The target is a plasmid maintenance system antidote protein from Alphaproteobacteria.

Target sequence: MIWNSSIDDERRNVTGHPGEALADELAARNVSVASLSQATRLTISQLIDIIHGYRPINTDTALRLAGFFGSSARFWLDRQAAYDRTVRRDV

Starting antibody Fv, numbered sequentially along each chain: VH: EVQLVESGGGLVQPGGSLRLSCAASGFTFSYREIHWVRQAPGKGLEWVASIYAKYGTTSYADSVKGRFTISADTSKNTAYLQMNSLRAEDTAVYYCARAPPRLLFDEYTGLGVSFTYWGQGTLVTVSS VL: DIQMTQSPSSLSASVGDRVTITCRASQSSSLGVAWYQQKPGKAPKLLIYSDDRLQSGVPSRFSGSRSGTDFTLTISSLQPEDFATYYCQQGDSDSVTFGQGTKVEIK

Predicted starting complex, target first:
């Protein structure tokens, strides 16, 4: 039961900025940005900027999100790395 | 890559009907708002309608209420605008646009809607 | 519905000029204002959201601000690619309103 609420298993097809995945998780769980902000100690501004694709997910942010969602920080960091590769390629 | 592609525009007589399509890709369609925004030749932007596909929640500008219907088919990642009782003033390029993800805040906190992604537009001409 | 009154309707400017465009909302609202750039034959491009937040990929010479019901887009040093029509916009999922536009032309 407890581990089944985790997004730890995984490796998912990575597309777009990781903020797209963050928005999907909030929508799927009906979690407000204010609640996420309070639980992770990330500011609402930081979270909005991530969701809009302006701010990257760094290691600290990934750890805080993983703690809240019950996932690995790797899930977020892999998505960020994949996005960074596409942005670099599209010069 | 987020893409929106409109289709279905054309020439139609006053009082006629036309259905526009907005094919979406590169994002989770059911968790995003799709909006229609139109622009009459040489004029400014006018918002027309919105849909949030997860709940089927719709809203319309007063100028089109009762004549236009927005809908979505999540199995096809496509939004539609059914336009009935068309008038000459409905002549415009119709854009579909994606708002940022609908986010839950405290009831009294709002960021407003902004449109990051737009399609290329499809022209609707209502003329005799 | 909130109406957005944009001024000026057009202006002429030279490369390097500081350009300021203003929108006034017909009533007070906490909703953020967005600003768009549009070139002929193209879809609008988002520049600023939530009053003063710069969209990804938009040059830092663009800025936005709010004072009460007055909203301002500023281009600190106009570049050749900035000659376009600019729109302000406010609203939520239920109702969205655009200003009438400001055309920025080469002097």
């Amino acid at each position: 039961m407890i581990w089944n609420s985790s997004i730890d298993d995984e490796r998912r097809n990575v597309t777009g900025h990781p903020g797209e995945a963050l928005a999907d998780e909030l929508a799927a769980r009906n979690v407000s940005v204010a609640s996420l902000s309070q639980a992770t100690r990330l500011t609402i501004s930081q979270l909005i900027d991530i969701i809009h694709g302006y701010r990257p997910i760094n290691t600290d942010t990934a750890l805080r999100l993983a703690g809240f969602f019950g996932s690995s920080a790797r899930f977020w960091l892999d998505r960020q790395a994949a996005y960074d590769r596409t942005v670099r390629r599209d010069v | 890559e987020v893409q929106l592609v409109e289709s279905g525009g054309g020439l139609v007589q006053p009082g006629g009907s036309l259905r526009l399509s907005c094919a979406a890709s590169g994002f989770t369609f059911s968790y995003r708002e799709i909006h229609w925004v139109r622009q009459a030749p040489g004029k400014g932007l006018e918002w027309v309608a919105s849909i949030y596909a997860k709940y089927g929640t719709t809203s319309y500008a007063d100028s089109v209420k009762g004549r236009f219907t927005i809908s979505a088919d999540t199995s096809k990642n496509t939004a539609y605008l059914q336009m009935n009782s068309l008038r000459a003033e409905d002549t415009a390029v119709y854009y579909c646009a994606r708002a940022p993800p609908r986010l839950l805040f405290d009831e009294y906190t709002g960021l407003g809607v902004s449109f990051t992604y737009w399609g290329q537009g499809t022209l609707v001409t209502v003329s005799s | 519905d909130i109406q957005m009154t944009q001024s000026p309707s057009s202006l002429s400017a030279s490369v390097g000029d500081r350009v300021t465009i203003t929108c006034r909302a017909s009533q007070s609202s906490s909703l953020g204002v967005a600003w768009y750039q549009q070139k002929p034959g193209k879809a609008p491009k988002l520049l600023i959201y939530s009053d003063d937040r710069l969209q990804s990929g938009v040059p830092s010479r663009f800025s936005g601000s709010r004072s009460g019901t007055d909203f301002t887009l500023t281009i600190s040093s106009l570049q050749p690619e900035d000659f376009a029509t600019y729109y302000c916009q406010q609203g939520d999922s239920d109702s969205v309103t655009f200003g009438q536009g400001t055309k920025v032309e080469i002097k």

All structures and binding outcomes here are computer predictions, not measurements.

## Mutant 1: heavy-chain 31 and 111

With leucine in place of heavy-chain Tyr31 (CDR-H1) and tyrosine in place of heavy-chain Leu111 (CDR-H3), the design ranks better and becomes the incumbent. Leu31 covers target Asp24, Ala27 and Ala28, as the tyrosine did. Tyr111 keeps the contact with target Ile48 and also reaches His52, packing against it and hydrogen bonding to it. That suggests a source for the gain, though neither mutation is tested alone.

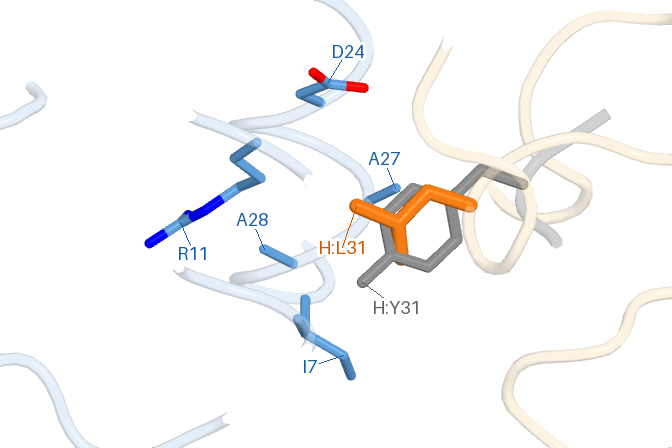
Leucine (orange) in place of heavy-chain Tyr31 (gray), with target Asp24, Ala27 and Ala28 (blue). In every panel, a dashed line is a polar contact in that particular model; the description keeps to bonds found in a majority of the models.

## Mutant 2: heavy-chain 111 and light-chain 55

Serine in place of heavy-chain Tyr111, with lysine in place of light-chain Gln55 (CDR-L2), ranks far worse. The small serine loses hold of target Ile48 and His52, while the lysine trades glutamine's hydrogen bonds to His52 for packing against target Tyr54. The pose shifts, plausibly because both mutations remove support from the same histidine.

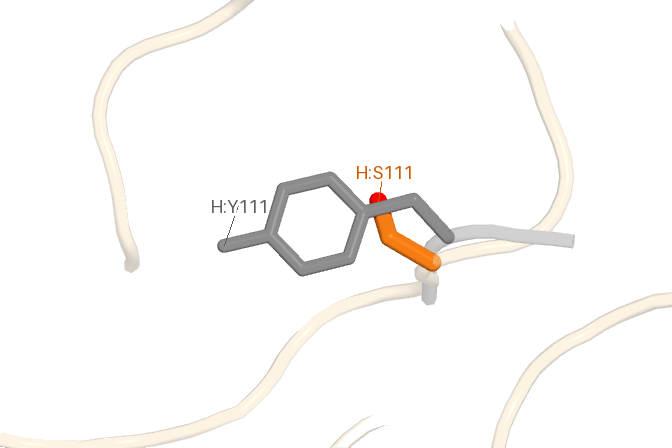
Serine in place of heavy-chain Tyr111, with the old binder overlaid on the new pose and no target residue near enough to show.

## Mutant 3: heavy-chain 114

Glutamate in place of heavy-chain Ser114 (CDR-H3) is predicted to bind far worse. The serine only grazes target His52, whereas the glutamate hydrogen bonds to target Tyr54. However, the binder shifts, and CDR-H2 loses hydrogen bonds to target Ala28 and Asn30. The longer, charged side chain apparently does not fit the incumbent's pose.

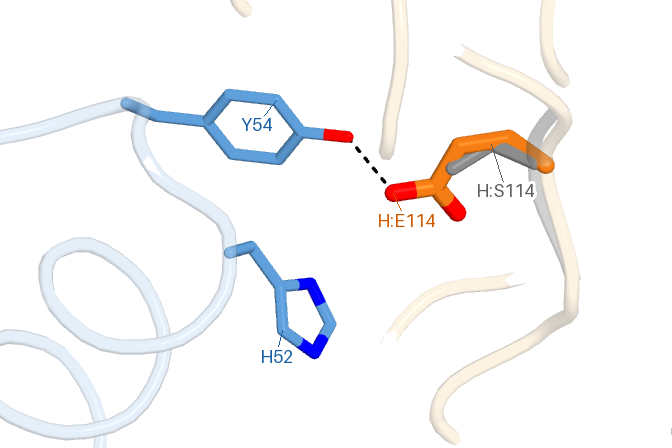
Glutamate in place of heavy-chain Ser114 near target His52 and Tyr54, with the old binder overlaid on the new pose.

## Mutant 4: heavy-chain 55 and 111

This mutant has arginine in place of heavy-chain Tyr55 (CDR-H2) and valine in place of heavy-chain Tyr111, and it ranks worse. Arginine gives up the hydrogen bond to target Asn30 and finds no stable partner. Valine still meets target Ile48 but falls short of His52. Heavy-chain Lys54 also loses its hydrogen bonds to the target backbone, so the cost may be shared.

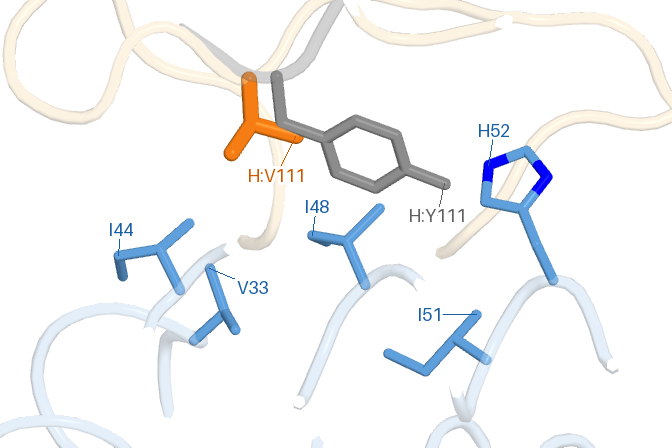
Valine in place of heavy-chain Tyr111, with target Ile48, Ile51 and His52.

## Mutant 5: heavy-chain 31 and 52

Putting arginine in place of heavy-chain Leu31 and aspartate in place of heavy-chain Tyr52 (CDR-H2) makes the design rank far worse. No reliable pose emerges, so there are no new contacts to read. In the incumbent, Leu31 covers target Ala27 and Ala28, and Tyr52 brushes Ala27. Charged groups may be poorly suited to this small nonpolar patch.

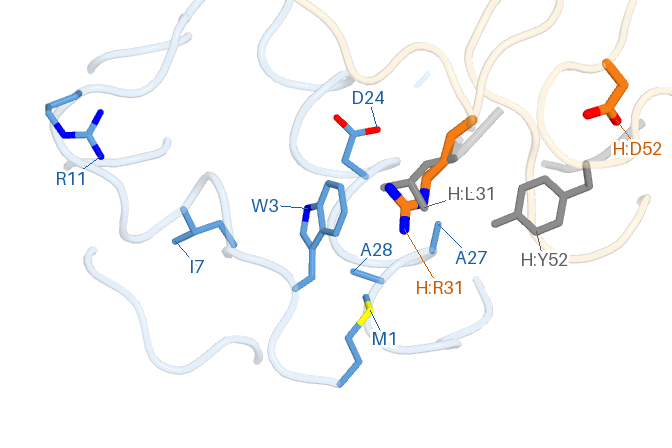
Arginine in place of heavy-chain Leu31 and aspartate in place of heavy-chain Tyr52, with target Asp24, Ala27 and Ala28.

## Mutant 6: heavy-chain 111 and 114

Aspartate in place of heavy-chain Tyr111, together with threonine in place of heavy-chain Ser114, is predicted to bind far worse. Threonine, like serine, hardly meets target His52. Aspartate loses His52 and sets a charge against the hydrophobic target Ile48, and the pose moves. The aspartate looks the likelier cause, though it is not isolated.

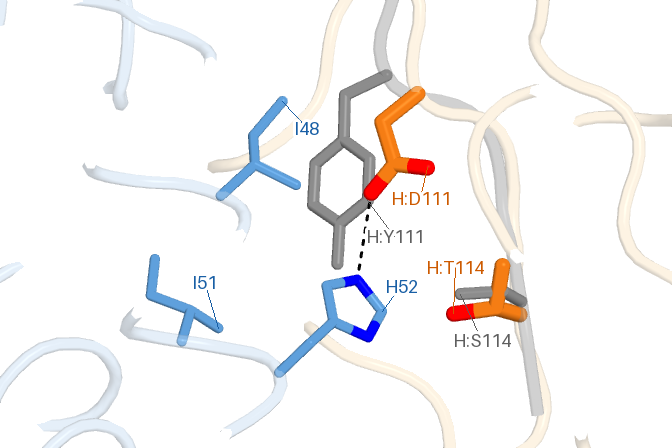
Aspartate in place of heavy-chain Tyr111 and threonine in place of heavy-chain Ser114, with target Ile48, Ile51 and His52.

## Mutant 7: heavy-chain 103 and 111

With tryptophan in place of heavy-chain Leu103 (CDR-H3) and aspartate in place of heavy-chain Tyr111, the design ranks far worse. Its placement is too uncertain to interpret. The incumbent's Leu103 lies along the target loop from Asn30 to Ser32, where tryptophan might be too bulky, but the aspartate could account for the drop by itself.

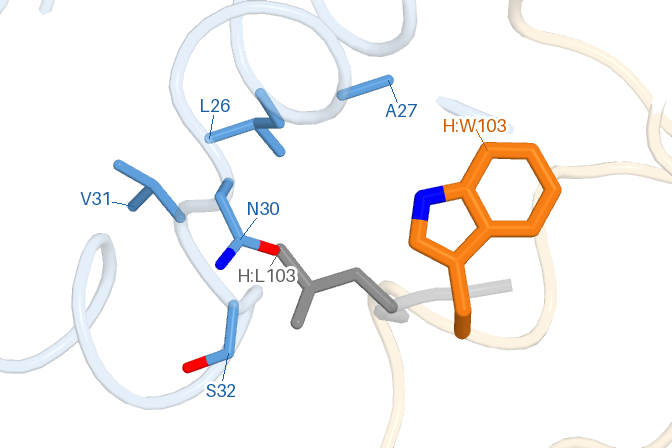
Tryptophan in place of heavy-chain Leu103, with target Asn30, Val31 and Ser32.

## Mutant 8: heavy-chain 28 and 32

Arginine in place of heavy-chain Thr28 and lysine in place of heavy-chain Arg32, both in CDR-H1, give a mutant that ranks worse. Arg28 exchanges a hydrogen bond to target Asp24 for packing there and a salt bridge to Glu25. Lys32 keeps the salt bridges to target Glu20 and Asp24 but loses the hydrogen bond to the Glu20 backbone. The pose shifts and some CDR-H3 packing goes, so precise geometry seems to matter more here than added charge.

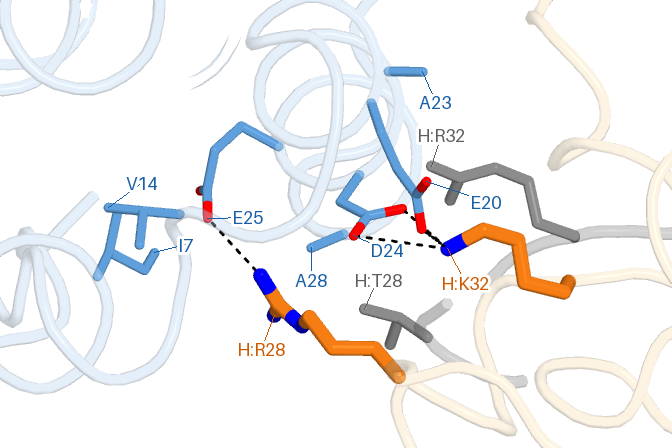
Arginine in place of heavy-chain Thr28 and lysine in place of heavy-chain Arg32, with target Glu20, Asp24 and Glu25.

## Mutant 9: heavy-chain 100

Phenylalanine in place of heavy-chain Pro100 (CDR-H3) is predicted to bind far better, and this mutant becomes the incumbent. The proline has no lasting contact, whereas the aromatic ring packs against target Ala23, Ile51 and His52, bridging separate helices.

The loop's other contacts change too. Heavy-chain Pro101 leaves target Ala23 and Ala27, while heavy-chain Leu104 gains Ala27 and a backbone-to-backbone hydrogen bond with target Val33. Heavy-chain Phe105 also settles against Val33. The gain probably reflects both the ring's burial and a loop freed from a proline's constraint.

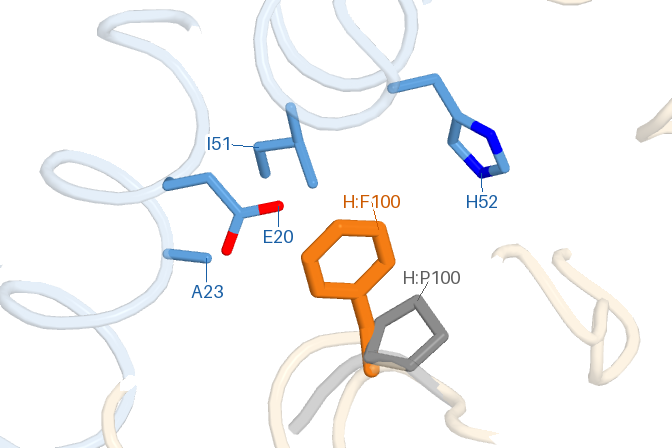
Phenylalanine in place of heavy-chain Pro100, with target Ala23, Ile51 and His52.

## Mutant 10: heavy-chain 98 and light-chain 49

Glycine in place of heavy-chain Arg98 (CDR-H3), with isoleucine in place of light-chain Tyr49 (framework), ranks far worse. Glycine forfeits the salt bridge to target Glu20. Isoleucine still touches target His52 but loses the packing on Ile48 and, lacking a hydroxyl, the hydrogen bond to Asp49. Heavy-chain Tyr117 picks up a hydrogen bond to Glu20, apparently too little to compensate.

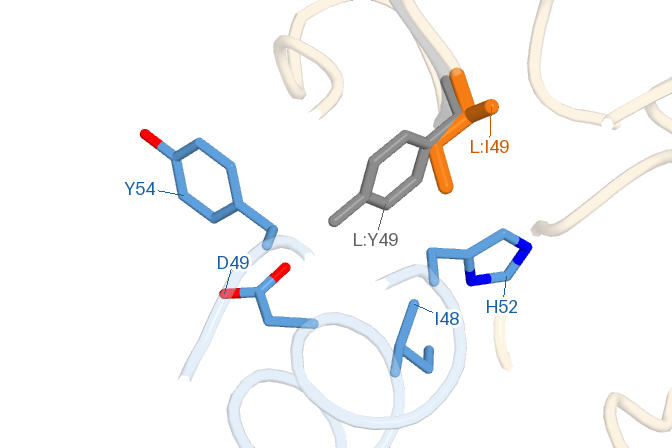
Isoleucine in place of light-chain Tyr49, with target Ile48, Asp49 and His52.

## Mutant 11: heavy-chain 26 and light-chain 56

Leucine in place of heavy-chain Gly26 (CDR-H1) and threonine in place of light-chain Ser56 (CDR-L2) leave the ranking about the same, and the incumbent stays. The glycine only skims target Val14 and Thr15, and leucine makes no persistent contact. Threonine reproduces serine's packing and hydrogen bond at the backbone of target Gly53.

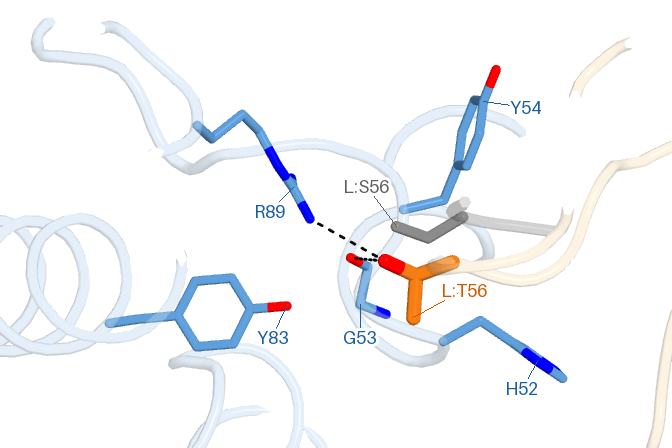
Threonine in place of light-chain Ser56, with target His52, Gly53 and Tyr54.

## Mutant 12: heavy-chain 104 and 111

A mutant with glycine in place of heavy-chain Leu104 and phenylalanine in place of heavy-chain Tyr111 is predicted to bind far worse. Glycine loses the packing on target Leu26 and Ala27, and the backbone hydrogen bond to Val33 goes too, perhaps because the loop is more flexible. Phenylalanine keeps target Ile48 but not His52, hinting that the tyrosine hydroxyl matters. The pose also shifts, and the mutations' effects cannot be separated.

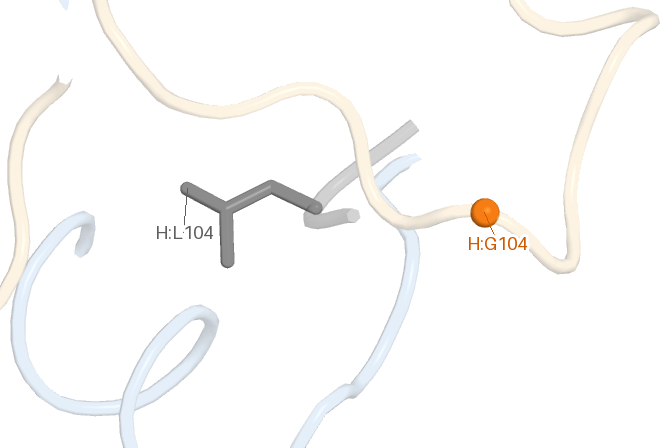
Glycine in place of heavy-chain Leu104, with the old binder overlaid on the new pose and no target residue within drawing range.

## Mutant 13: light-chain 53

Isoleucine in place of light-chain Arg53 (CDR-L2) ranks far worse. The arginine forms a salt bridge with target Asp49, which isoleucine scarcely reaches, and neighboring CDR-L2 packing on target Gly53 and Tyr54 is lost as well. Arg53 does sit near the like-charged target Arg55, but its salt bridge appears to outweigh any repulsion.

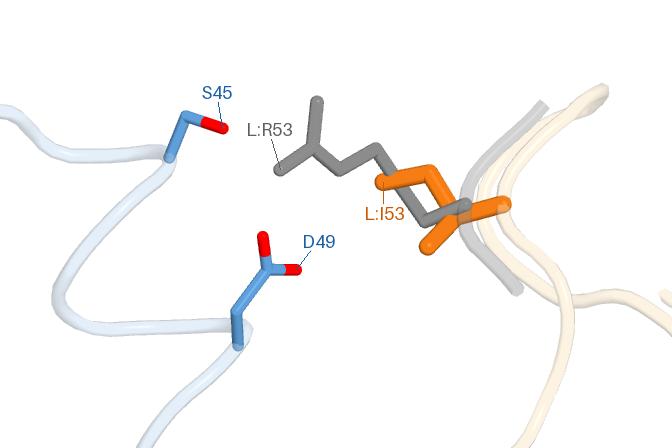
Isoleucine in place of light-chain Arg53, with target Ser45 and Asp49.

## Mutant 14: light-chain 56

With glycine in place of light-chain Ser56, predicted binding is essentially unchanged, and the mutation is not kept. The contacts with target Gly53 give way to a backbone-to-backbone hydrogen bond with target His52. Serine, threonine and glycine each find the target backbone here, which may explain the tolerance.

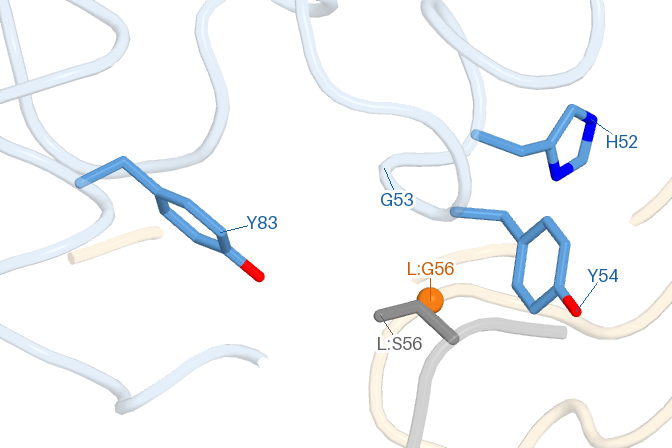
Glycine in place of light-chain Ser56, with target His52, Gly53 and Tyr54.

## Mutant 15: heavy-chain 100 and 116

Leucine in place of heavy-chain Phe100, with valine in place of heavy-chain Thr116 (CDR-H3), ranks far worse. Leucine retains target His52 but not Ala23 or Ile51, which heavy-chain Pro101 takes over as the pose shifts. Valine loses only a glancing contact with His52. The missing ring is the more likely cause, suggesting that this site needs size and shape as well as hydrophobicity.

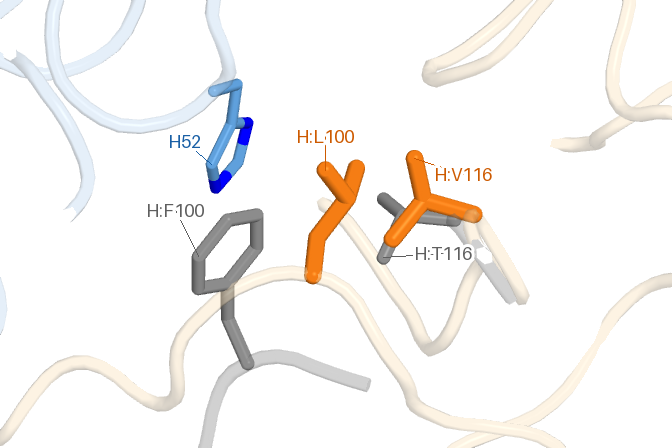
Leucine in place of heavy-chain Phe100 and valine in place of heavy-chain Thr116 near target His52, with the old binder overlaid on the new pose.

## What the predictions favor

The best design is mutant 9, carrying heavy-chain Leu31, Phe100 and Tyr111. It ranks far better than the start, and its interface is modelled with confidence.

Final sequence: VH: EVQLVESGGGLVQPGGSLRLSCAASGFTFSLREIHWVRQAPGKGLEWVASIYAKYGTTSYADSVKGRFTISADTSKNTAYLQMNSLRAEDTAVYYCARAFPRLLFDEYTGYGVSFTYWGQGTLVTVSS VL: DIQMTQSPSSLSASVGDRVTITCRASQSSSLGVAWYQQKPGKAPKLLIYSDDRLQSGVPSRFSGSRSGTDFTLTISSLQPEDFATYYCQQGDSDSVTFGQGTKVEIK

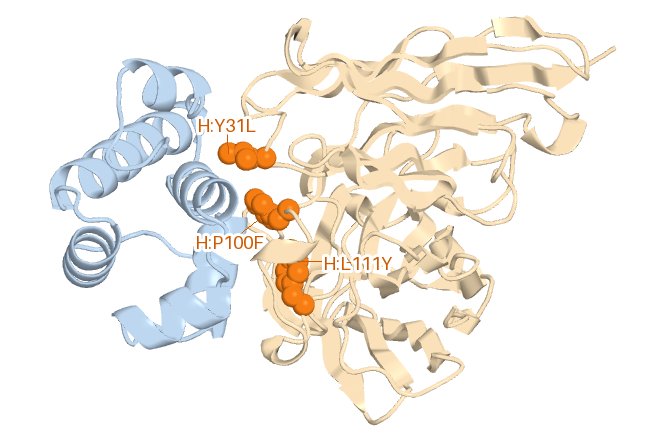
The final complex, with the target pale blue, the binder pale orange and side chains that differ from the start as orange spheres.

The predictions favor aromatic packing around target Ala23, Ile48, Ile51 and His52. Phenylalanine at heavy-chain 100 has the clearest support. Tyrosines at heavy-chain 111 and light-chain 49 combine packing with hydrogen bonds, though their evidence comes from paired mutations. Heavy-chain Leu31, Leu104 and Phe105 supply nonpolar cover around target Ala27 and Val33.

The target's acidic residues suit well-placed arginines: light-chain Arg53 for Asp49, heavy-chain Arg32 for Glu20 and Asp24, and heavy-chain Arg98 for Glu20. Hydrogen bonds from heavy-chain Thr28, Lys54 and Tyr55 and light-chain Gln55 round out the interface, while light-chain 56 accepts several small residues.

The modelled results argue against shrinking the aromatics, removing those salt bridges, setting charges against nonpolar patches, or putting glutamate at heavy-chain 114, where a new hydrogen bond comes with a displaced binder.